# Changing an antibody Fv against a DUF4296 domain-containing protein

The starting design is an antibody Fv that lies against the helices of its target, a DUF4296 domain-containing protein. The light chain (LC) makes most of the contact, with the heavy chain (HC) alongside. All structures and outcomes here are computed predictions, untested by experiment.

Target: MKNVLLIIVLFSFLSCSKKETTNKDIIPKENLSEIIADIQKAQALVNLKKDSNMTVRNLRLTDYNKEILKKHNVSEDKYNKSIDFYSSNQKEFSILLEMVSKKLK

Starting design: VH: EVQLQESGPSLVKPSQTLSLTCSVTGDSITDYFQSWIRKFPGNKLEYMGYIPYEDSEFYHPSLKSRISITRDTSKNQYYLQLNSVTTEDTATYYCARGFGSYWGQGTSVTVSS VL: DIVLTQSPATLSVTPGDSVSLSCRASQSVLFLVHWYQQKSHESPRLLIKYATFLGSGIPSRFSGSGSGTDFTLSINSVETEDFGMYFCQQGVQYPYTFGGGTKLEIK

Here is the predicted structure of the unmutated complex.
Amino acid sequence: MKNVLLIIVLFSFLSCSKKETTNKDIIPKENLSEIIADIQKAQALVNLKKDSNMTVRNLRLTDYNKEILKKHNVSEDKYNKSIDFYSSNQKEFSILLEMVSKKLK
Amino acid sequence: EVQLQESGPSLVKPSQTLSLTCSVTGDSITDYFQSWIRKFPGNKLEYMGYIPYEDSEFYHPSLKSRISITRDTSKNQYYLQLNSVTTEDTATYYCARGFGSYWGQGTSVTVSS
Amino acid sequence: DIVLTQSPATLSVTPGDSVSLSCRASQSVLFLVHWYQQKSHESPRLLIKYATFLGSGIPSRFSGSGSGTDFTLSINSVETEDFGMYFCQQGVQYPYTFGGGTKLEIK
């Protein structure tokens, strides 16, 4: 709830004239929200298994992230570039985060 | 290889305007948002503001009345102006791409009479 | 403004040790945390973006985890070139803020 309000406040600082078009270098919001949600779910599962030390747990998470990106046929560079792209437009970023939130329930 | 380089004065008197230039090579500044970040004595970092690839600047609220970030895409440069400086503006100033994917070398600026 | 609290302020270790650095946010920042390393007389270098992704050219001994308010940077088997300052940054709410830093030093 507080995070939703903070995101709304962030929108008041943006020029919202940027038109979003599909580009080969940018993952569409729907697909990107699926990838983000998968990564967040994988991290939650790793955190529930408290039978490993921190270093081993972090190495497993790195491996899961790589496998999730392979499943979605995207490179790490494309994933990171896409998040940077949407995060520079706070209105579009709030839409993306809302999509992720819905996929996490 | 993307490189950022700050240039400008190292000493500015109180009440004057600090003007810095960031020169970018290896990539176009129109493809990413460009930012200014400063580091105070004591290792405190402050994200001063940014200009998106469209010309709509965003500034730290505490600086909003005296900061201006602009760019010249034909020179692949962007600029910081900070008006009415005080000794509290003494810092190392960095230009950076985005949140900080690439950083310039930094330029040390001292504000003193 | 979102406050990021890093702990410990200083961490003294021997090369070969594995360590974890903490960043805690005053409110949820979701997954939008970045980690930077700054060695003496150098500019900051991106280590981790979006909580868990290695920056370009960063060794795999670095890793990041966390979401919400609690984030961790881990270094598996510290090397001598790893000593220096480490900062976290949040990217969810303007103005974007940094933590106060953790100094990693030789024991």

Numbering runs sequentially along each chain, not by an antibody scheme. In LC CDR1, Leu30, Phe31 and Leu32 cover a hydrophobic patch that includes target Ile36, Phe93 and Leu97. LC Phe53 nestles among target Ile39, Asn65, Leu69, Glu76 and Tyr79, while LC Lys49 and Tyr50 engage target Asp84. The LC framework also reaches target Gln43, Thr55 and Asn58. HC aromatic rings rest on target Lys81, Phe85, Ser87 and Ser88.

Each mutant is built from, and compared with, the baseline: the best design so far.

## HC Glu54→Asp

HC Glu54→Asp gives a predicted gain in affinity. In CDR2, the glutamate has no steady partner, and the shorter aspartate only brushes target Asn89. So faint a contact does not explain the gain. The change is kept.

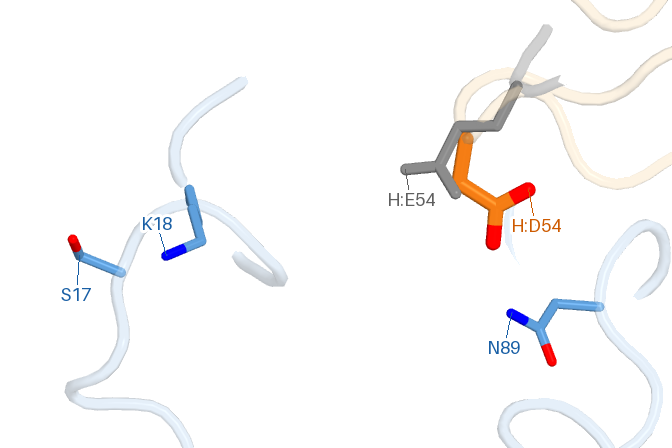
HC Glu54→Asp is shown with target Ser17, Lys18 and Asn89, with the old side chain gray, the new one orange and target residues blue. In every panel, a dashed line is a polar contact in that particular model; a bond that most other predictions lack is treated as absent in the text.

## HC Tyr53→Ala and LC Leu32→Arg

In the model, HC Tyr53→Ala with LC Leu32→Arg seems to diminish affinity sharply. The original residues lie against target Phe85 and Phe93, respectively, and the mutant cannot be placed reliably. Removing a ring or pushing charge into a hydrophobic patch could each be responsible. The baseline stands.

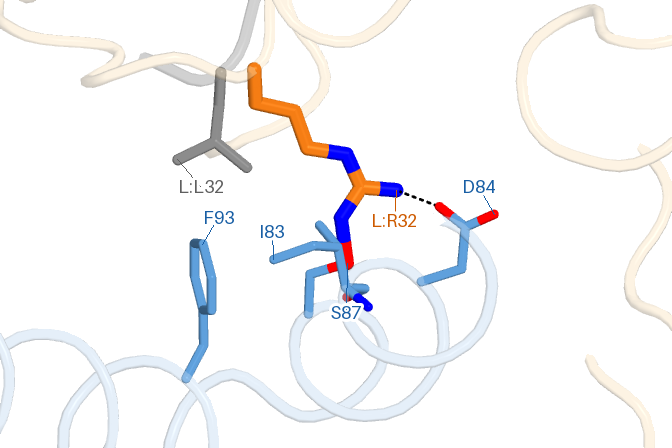
LC Leu32→Arg is shown with target Ile83, Asp84, Ser87 and Phe93.

## LC Tyr50→Val

LC Tyr50→Val is expected to leave the Fv less able to bind. This CDR2 tyrosine contacts target Asn80 and Ile83 and hydrogen-bonds to both side chain and backbone of target Asp84. Valine, short and without a hydroxyl, retains only the Ile83 contact. New packing between LC Val92 and target Phe93 apparently cannot compensate, and tyrosine stays.

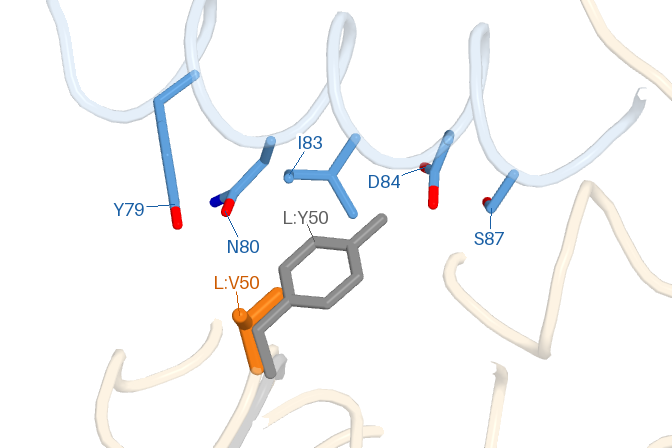
LC Tyr50→Val is shown with target Asn80, Ile83 and Asp84.

## LC Leu30→Val

For LC Leu30→Val, the predicted outcome is higher affinity. Both side chains meet target Leu97. Elsewhere, LC Val92 settles against target Phe93, LC Lys49 switches its salt bridge from target Asp84 to Glu76, and LC Tyr50 loses its bond to the Asp84 backbone. The smaller residue may let the loops seat differently. It is carried forward.

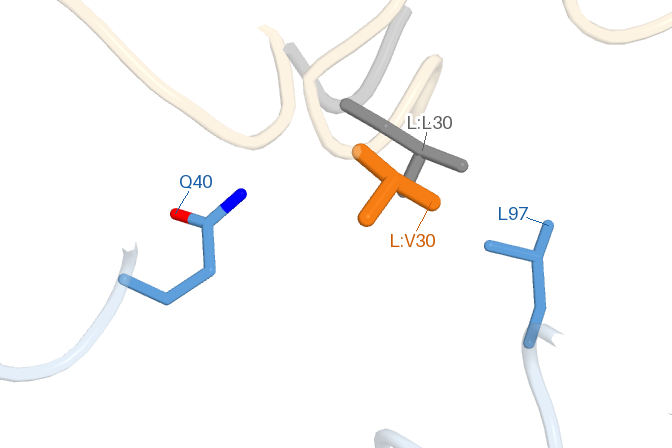
LC Leu30→Val is shown with target Gln40 and Leu97.

## HC Pro52→Asp, HC Ser101→Asp and LC Gln93→Ser

The mutant with HC Pro52→Asp, HC Ser101→Asp and LC Gln93→Ser is predicted to outbind the baseline. HC Asp52 hydrogen-bonds to target Ser88, which proline only grazes. In CDR3, HC Asp101 replaces an unengaged serine and brings like charge near target Asp84. LC position 93 skims target Gln90 either way.

LC Lys49 returns from target Glu76 to Asp84, and LC Tyr50 regains its backbone bond there. The Ser88 bond plausibly helps, but no change is isolated. All three are kept.

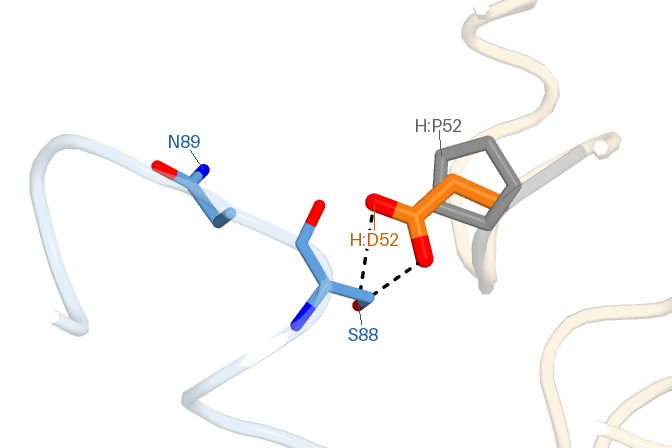
HC Pro52→Asp is shown with target Ser88 and Asn89.

## HC Tyr53→Arg

HC Tyr53→Arg brings a large predicted loss of affinity. The CDR2 tyrosine rests on target Phe85, whereas arginine hardly meets it. A flexible, charged chain is probably a poor substitute for a ring on this aromatic surface. The change is dropped.

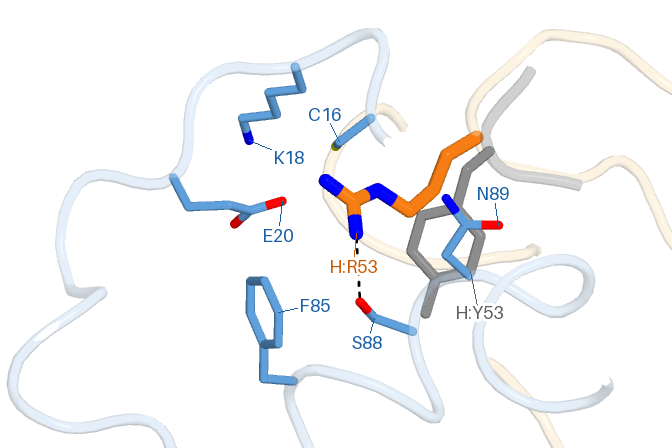
HC Tyr53→Arg is shown with target Phe85, Ser88 and Asn89, the old binder overlaid on the new pose.

## HC Phe33→Leu

HC Phe33→Leu seems to cut modelled affinity severely. The CDR1 ring presses against target Asp84 and Ser88, which leucine scarcely reaches. HC Phe99 and LC Tyr96 also lose contact with target Ser87, and LC Ser63 loses a hydrogen bond to target Asn58. The ring may therefore help position the wider interface, and it stays.

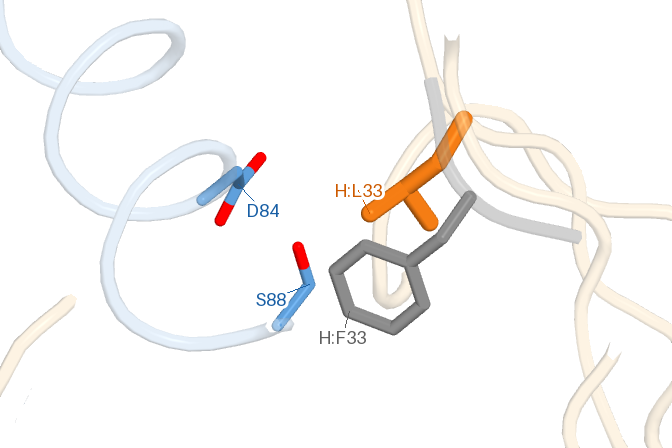
HC Phe33→Leu is shown with target Asp84 and Ser88.

## HC Phe99→Pro and LC Val92→Phe

HC Phe99→Pro with LC Val92→Phe is expected to leave the Fv better able to bind. In HC CDR3, proline gives up packing against target Ser87 and just brushes Asp84. In LC CDR3, phenylalanine extends valine's contact with target Phe93 to Leu97. LC Tyr50 loses a bond to the target Asn80 backbone. Fuller hydrophobic coverage may outweigh these losses, though the two effects cannot be separated. Both changes are kept.

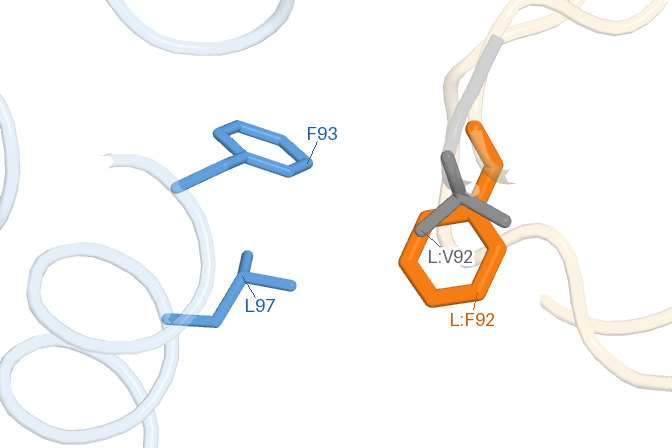
LC Val92→Phe is shown with target Phe93 and Leu97.

## HC Tyr32→Lys and HC Phe33→Leu

For HC Tyr32→Lys with HC Phe33→Leu, the prediction is much lower affinity. Their contacts with target Lys81, Asp84 and Ser88 disappear, as does the packing of HC Tyr50 against Ser88. Lysine may be repelled by target Lys81, but the leucine is already costly alone. Neither is kept.

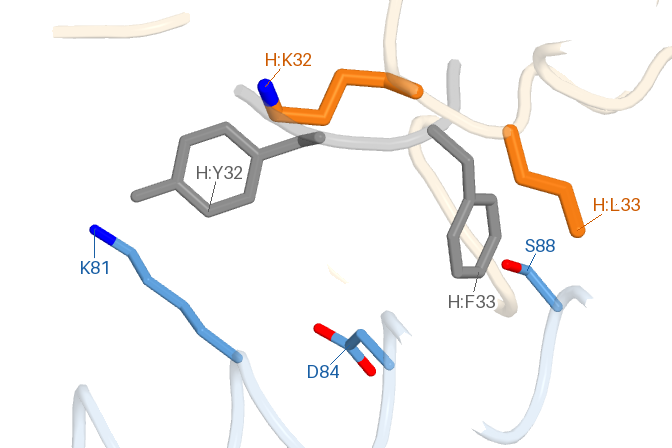
HC Tyr32→Lys and Phe33→Leu are shown with target Lys81, Asp84 and Ser88.

## HC Tyr32→Arg and LC Tyr94→Arg

The mutant with HC Tyr32→Arg and LC Tyr94→Arg roughly matches the baseline in predicted affinity. HC Arg32 gains a salt bridge to target Asp77 but still lies against target Lys81, a like charge. LC Arg94 hydrogen-bonds to target Gln90, which tyrosine only skims. LC Tyr50 regains its bond to the target Asn80 backbone, while LC Lys49 and Phe53 lose packing against target Asn80 and Glu76, respectively. Gains and costs appear to cancel, and the baseline stands.

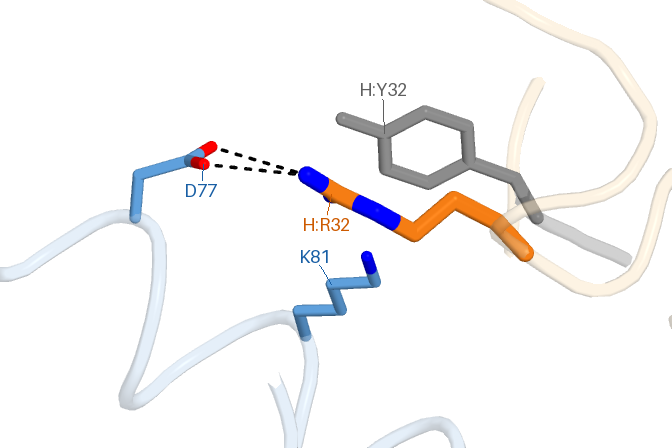
HC Tyr32→Arg is shown with target Asp77 and Lys81.

## HC Tyr50→Phe and LC Phe53→Leu

HC Tyr50→Phe with LC Phe53→Leu gives a steep predicted loss of affinity. No dependable pose emerges. The first change removes the hydroxyl from a CDR2 residue that hydrogen-bonds to the target Ser88 backbone. The second may underfill the site around target Ile39, Leu69 and Tyr79. Either could matter, and both are dropped.

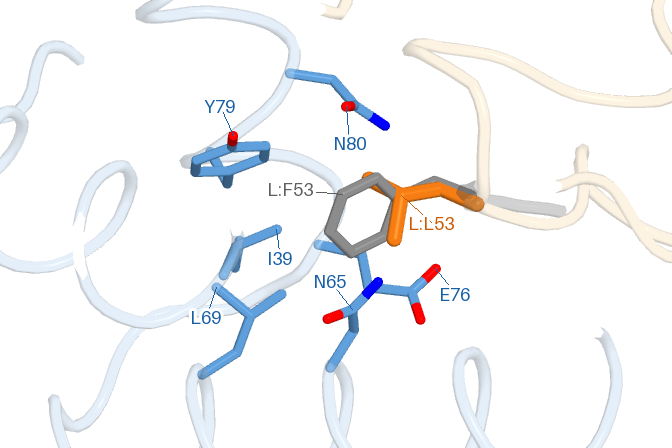
LC Phe53→Leu is shown with target Ile39, Leu69 and Tyr79, the mutant overlaid on the earlier pose.

## HC Tyr53→Arg and LC Leu54→Arg

HC Tyr53→Arg with LC Leu54→Arg seems to diminish computed affinity. Here HC Arg53 does contact target Phe85 and Asn89, and bonds to the backbones of target Phe85 and Ser88. However, HC Phe33 loses target Asp84, and LC Arg54 trades a faint touch on target Glu76 for like charge near Lys66. The new bonds may only partly offset these costs and the missing ring. Neither change is kept.

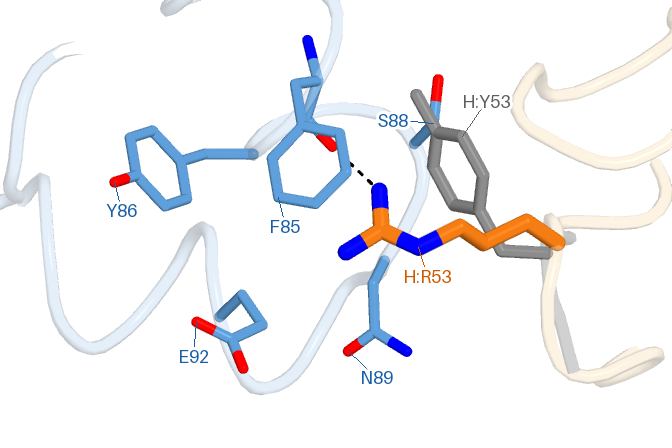
HC Tyr53→Arg is shown with target Phe85, Ser88 and Asn89, the old binder overlaid on the new pose.

## HC Tyr50→Leu, LC Phe31→Trp and LC Tyr96→Phe

HC Tyr50→Leu, LC Phe31→Trp and LC Tyr96→Phe together are expected to leave the Fv far less able to bind. Its placement becomes uncertain. The HC and LC tyrosines bond to the backbones of target Ser88 and Ser87, respectively, which the new side chains cannot do. Tryptophan may also crowd target Ile36 and Ile83, where phenylalanine fits. The baseline stands.

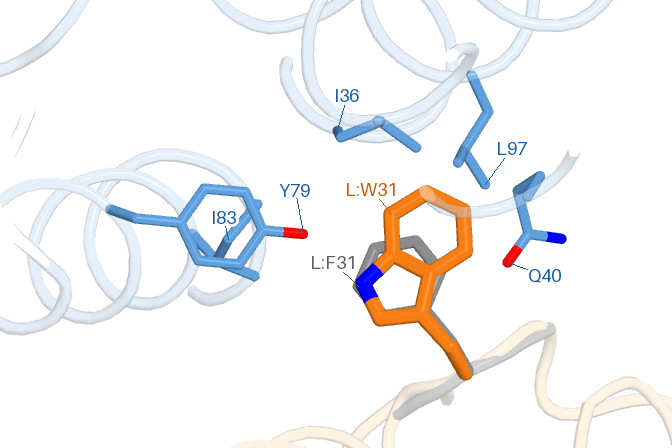
LC Phe31→Trp is shown with target Ile36, Gln40 and Ile83, the mutant overlaid on the earlier pose.

## HC Thr30→Phe, HC Asp101→Pro and LC Leu32→Phe

For HC Thr30→Phe, HC Asp101→Pro and LC Leu32→Phe, the predicted outcome is a large loss of affinity. Without a reliable pose, the cause is unclear. HC Thr30 has no steady contact to lose. Proline removes the like charge near target Asp84 but may distort HC CDR3, and LC Phe32 may be too bulky against target Phe93. All are dropped.

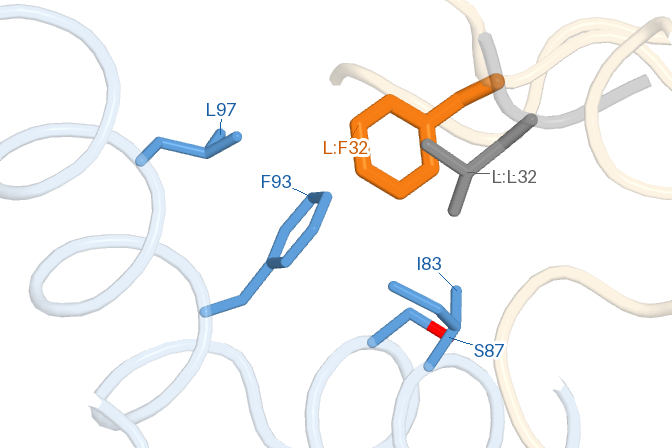
LC Leu32→Phe is shown with target Ile83, Ser87, Phe93 and Leu97.

## HC Tyr53→Ile and HC Phe58→Ile

The mutant with HC Tyr53→Ile and HC Phe58→Ile is predicted to bind far more weakly than the baseline. HC position 53 moves from target Phe85 to Asn89, and HC position 58 loses its slight touch on target Ser88. The pose shifts: HC Tyr32 and Phe33 leave target Lys81 and Asp84 for new contacts around Ser87 and Ser88, and HC Tyr50 loses its bond to the target backbone. This suggests that the original rings help align the HC. Both stay.

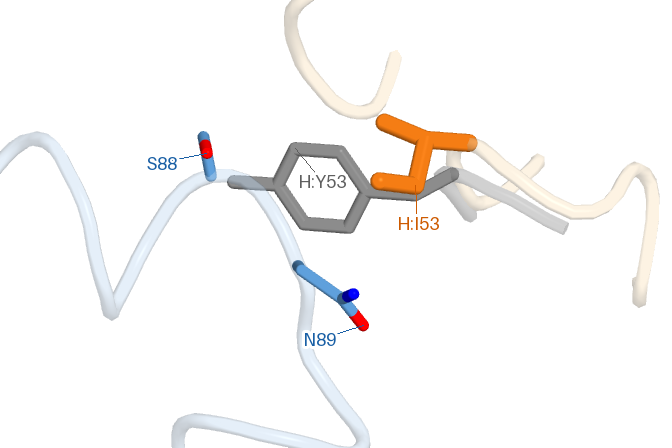
HC Tyr53→Ile is shown with target Ser88 and Asn89, the old binder overlaid on the new pose.

## LC Phe31→Thr, LC Lys49→His and LC Phe92→Trp

LC Phe31→Thr, Lys49→His and Phe92→Trp give a large predicted loss of affinity. The model finds no trustworthy pose. Threonine offers less surface to target Ile36 and Ile83, mostly neutral histidine is unlikely to keep the salt bridge to target Asp84, and tryptophan may crowd target Phe93 and Leu97. Their shares are unknown, and none is kept.

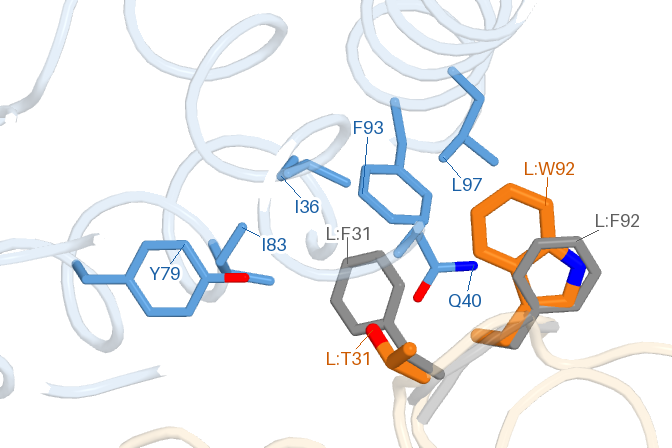
LC Phe31→Thr and Phe92→Trp are shown with target Ile36, Ile83, Phe93 and Leu97, the mutant overlaid on the earlier pose.

## The final design

The best design carries HC Pro52→Asp, Glu54→Asp, Phe99→Pro and Ser101→Asp, with LC Leu30→Val, Val92→Phe and Gln93→Ser. Its interface is confidently modelled, and its predicted affinity is far above that of the start.

Final design: VH: EVQLQESGPSLVKPSQTLSLTCSVTGDSITDYFQSWIRKFPGNKLEYMGYIDYDDSEFYHPSLKSRISITRDTSKNQYYLQLNSVTTEDTATYYCARGPGDYWGQGTSVTVSS VL: DIVLTQSPATLSVTPGDSVSLSCRASQSVVFLVHWYQQKSHESPRLLIKYATFLGSGIPSRFSGSGSGTDFTLSINSVETEDFGMYFCQQGFSYPYTFGGGTKLEIK

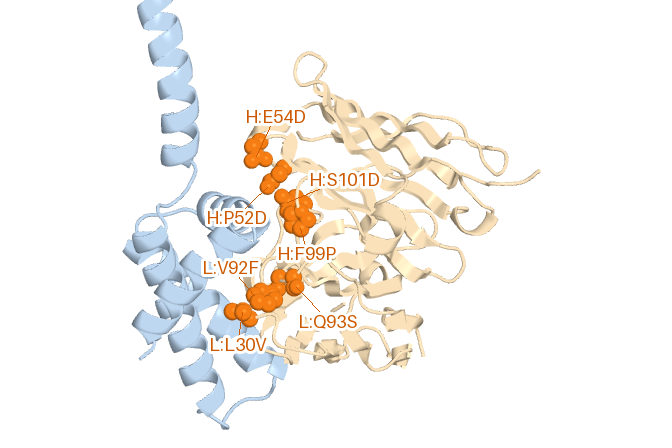
The final complex is shown with the target pale blue, the binder pale orange and the changed side chains as orange spheres.

## What this target wants

The predictions favor aromatic residues around target Asp84 to Ser88. Single changes support HC Phe33 against Asp84 and Ser88, HC Tyr53 against Phe85, and LC Tyr50 hydrogen-bonded to Asp84. The best design adds polar partners: LC Lys49 for target Asp84, HC Tyr50 and Asp52 for target Ser88, and LC Tyr96 for target Ser87.

On the target patch of Ile36, Ile83, Phe93 and Leu97, they favor hydrophobic side chains of fitting size: LC Val30, Phe31, Leu32 and Phe92. LC Phe53 fills the site by target Tyr79. Apart from LC Val30, the evidence for these comes from combined changes.

The predictions argue against replacing the central rings with aliphatic or charged side chains. Less certainly, they disfavor removing bonded hydroxyls, enlarging these hydrophobic residues further or putting charge among them. Arginines at HC 32 and LC 94 are tolerated together, but their added polar contacts bring no predicted gain.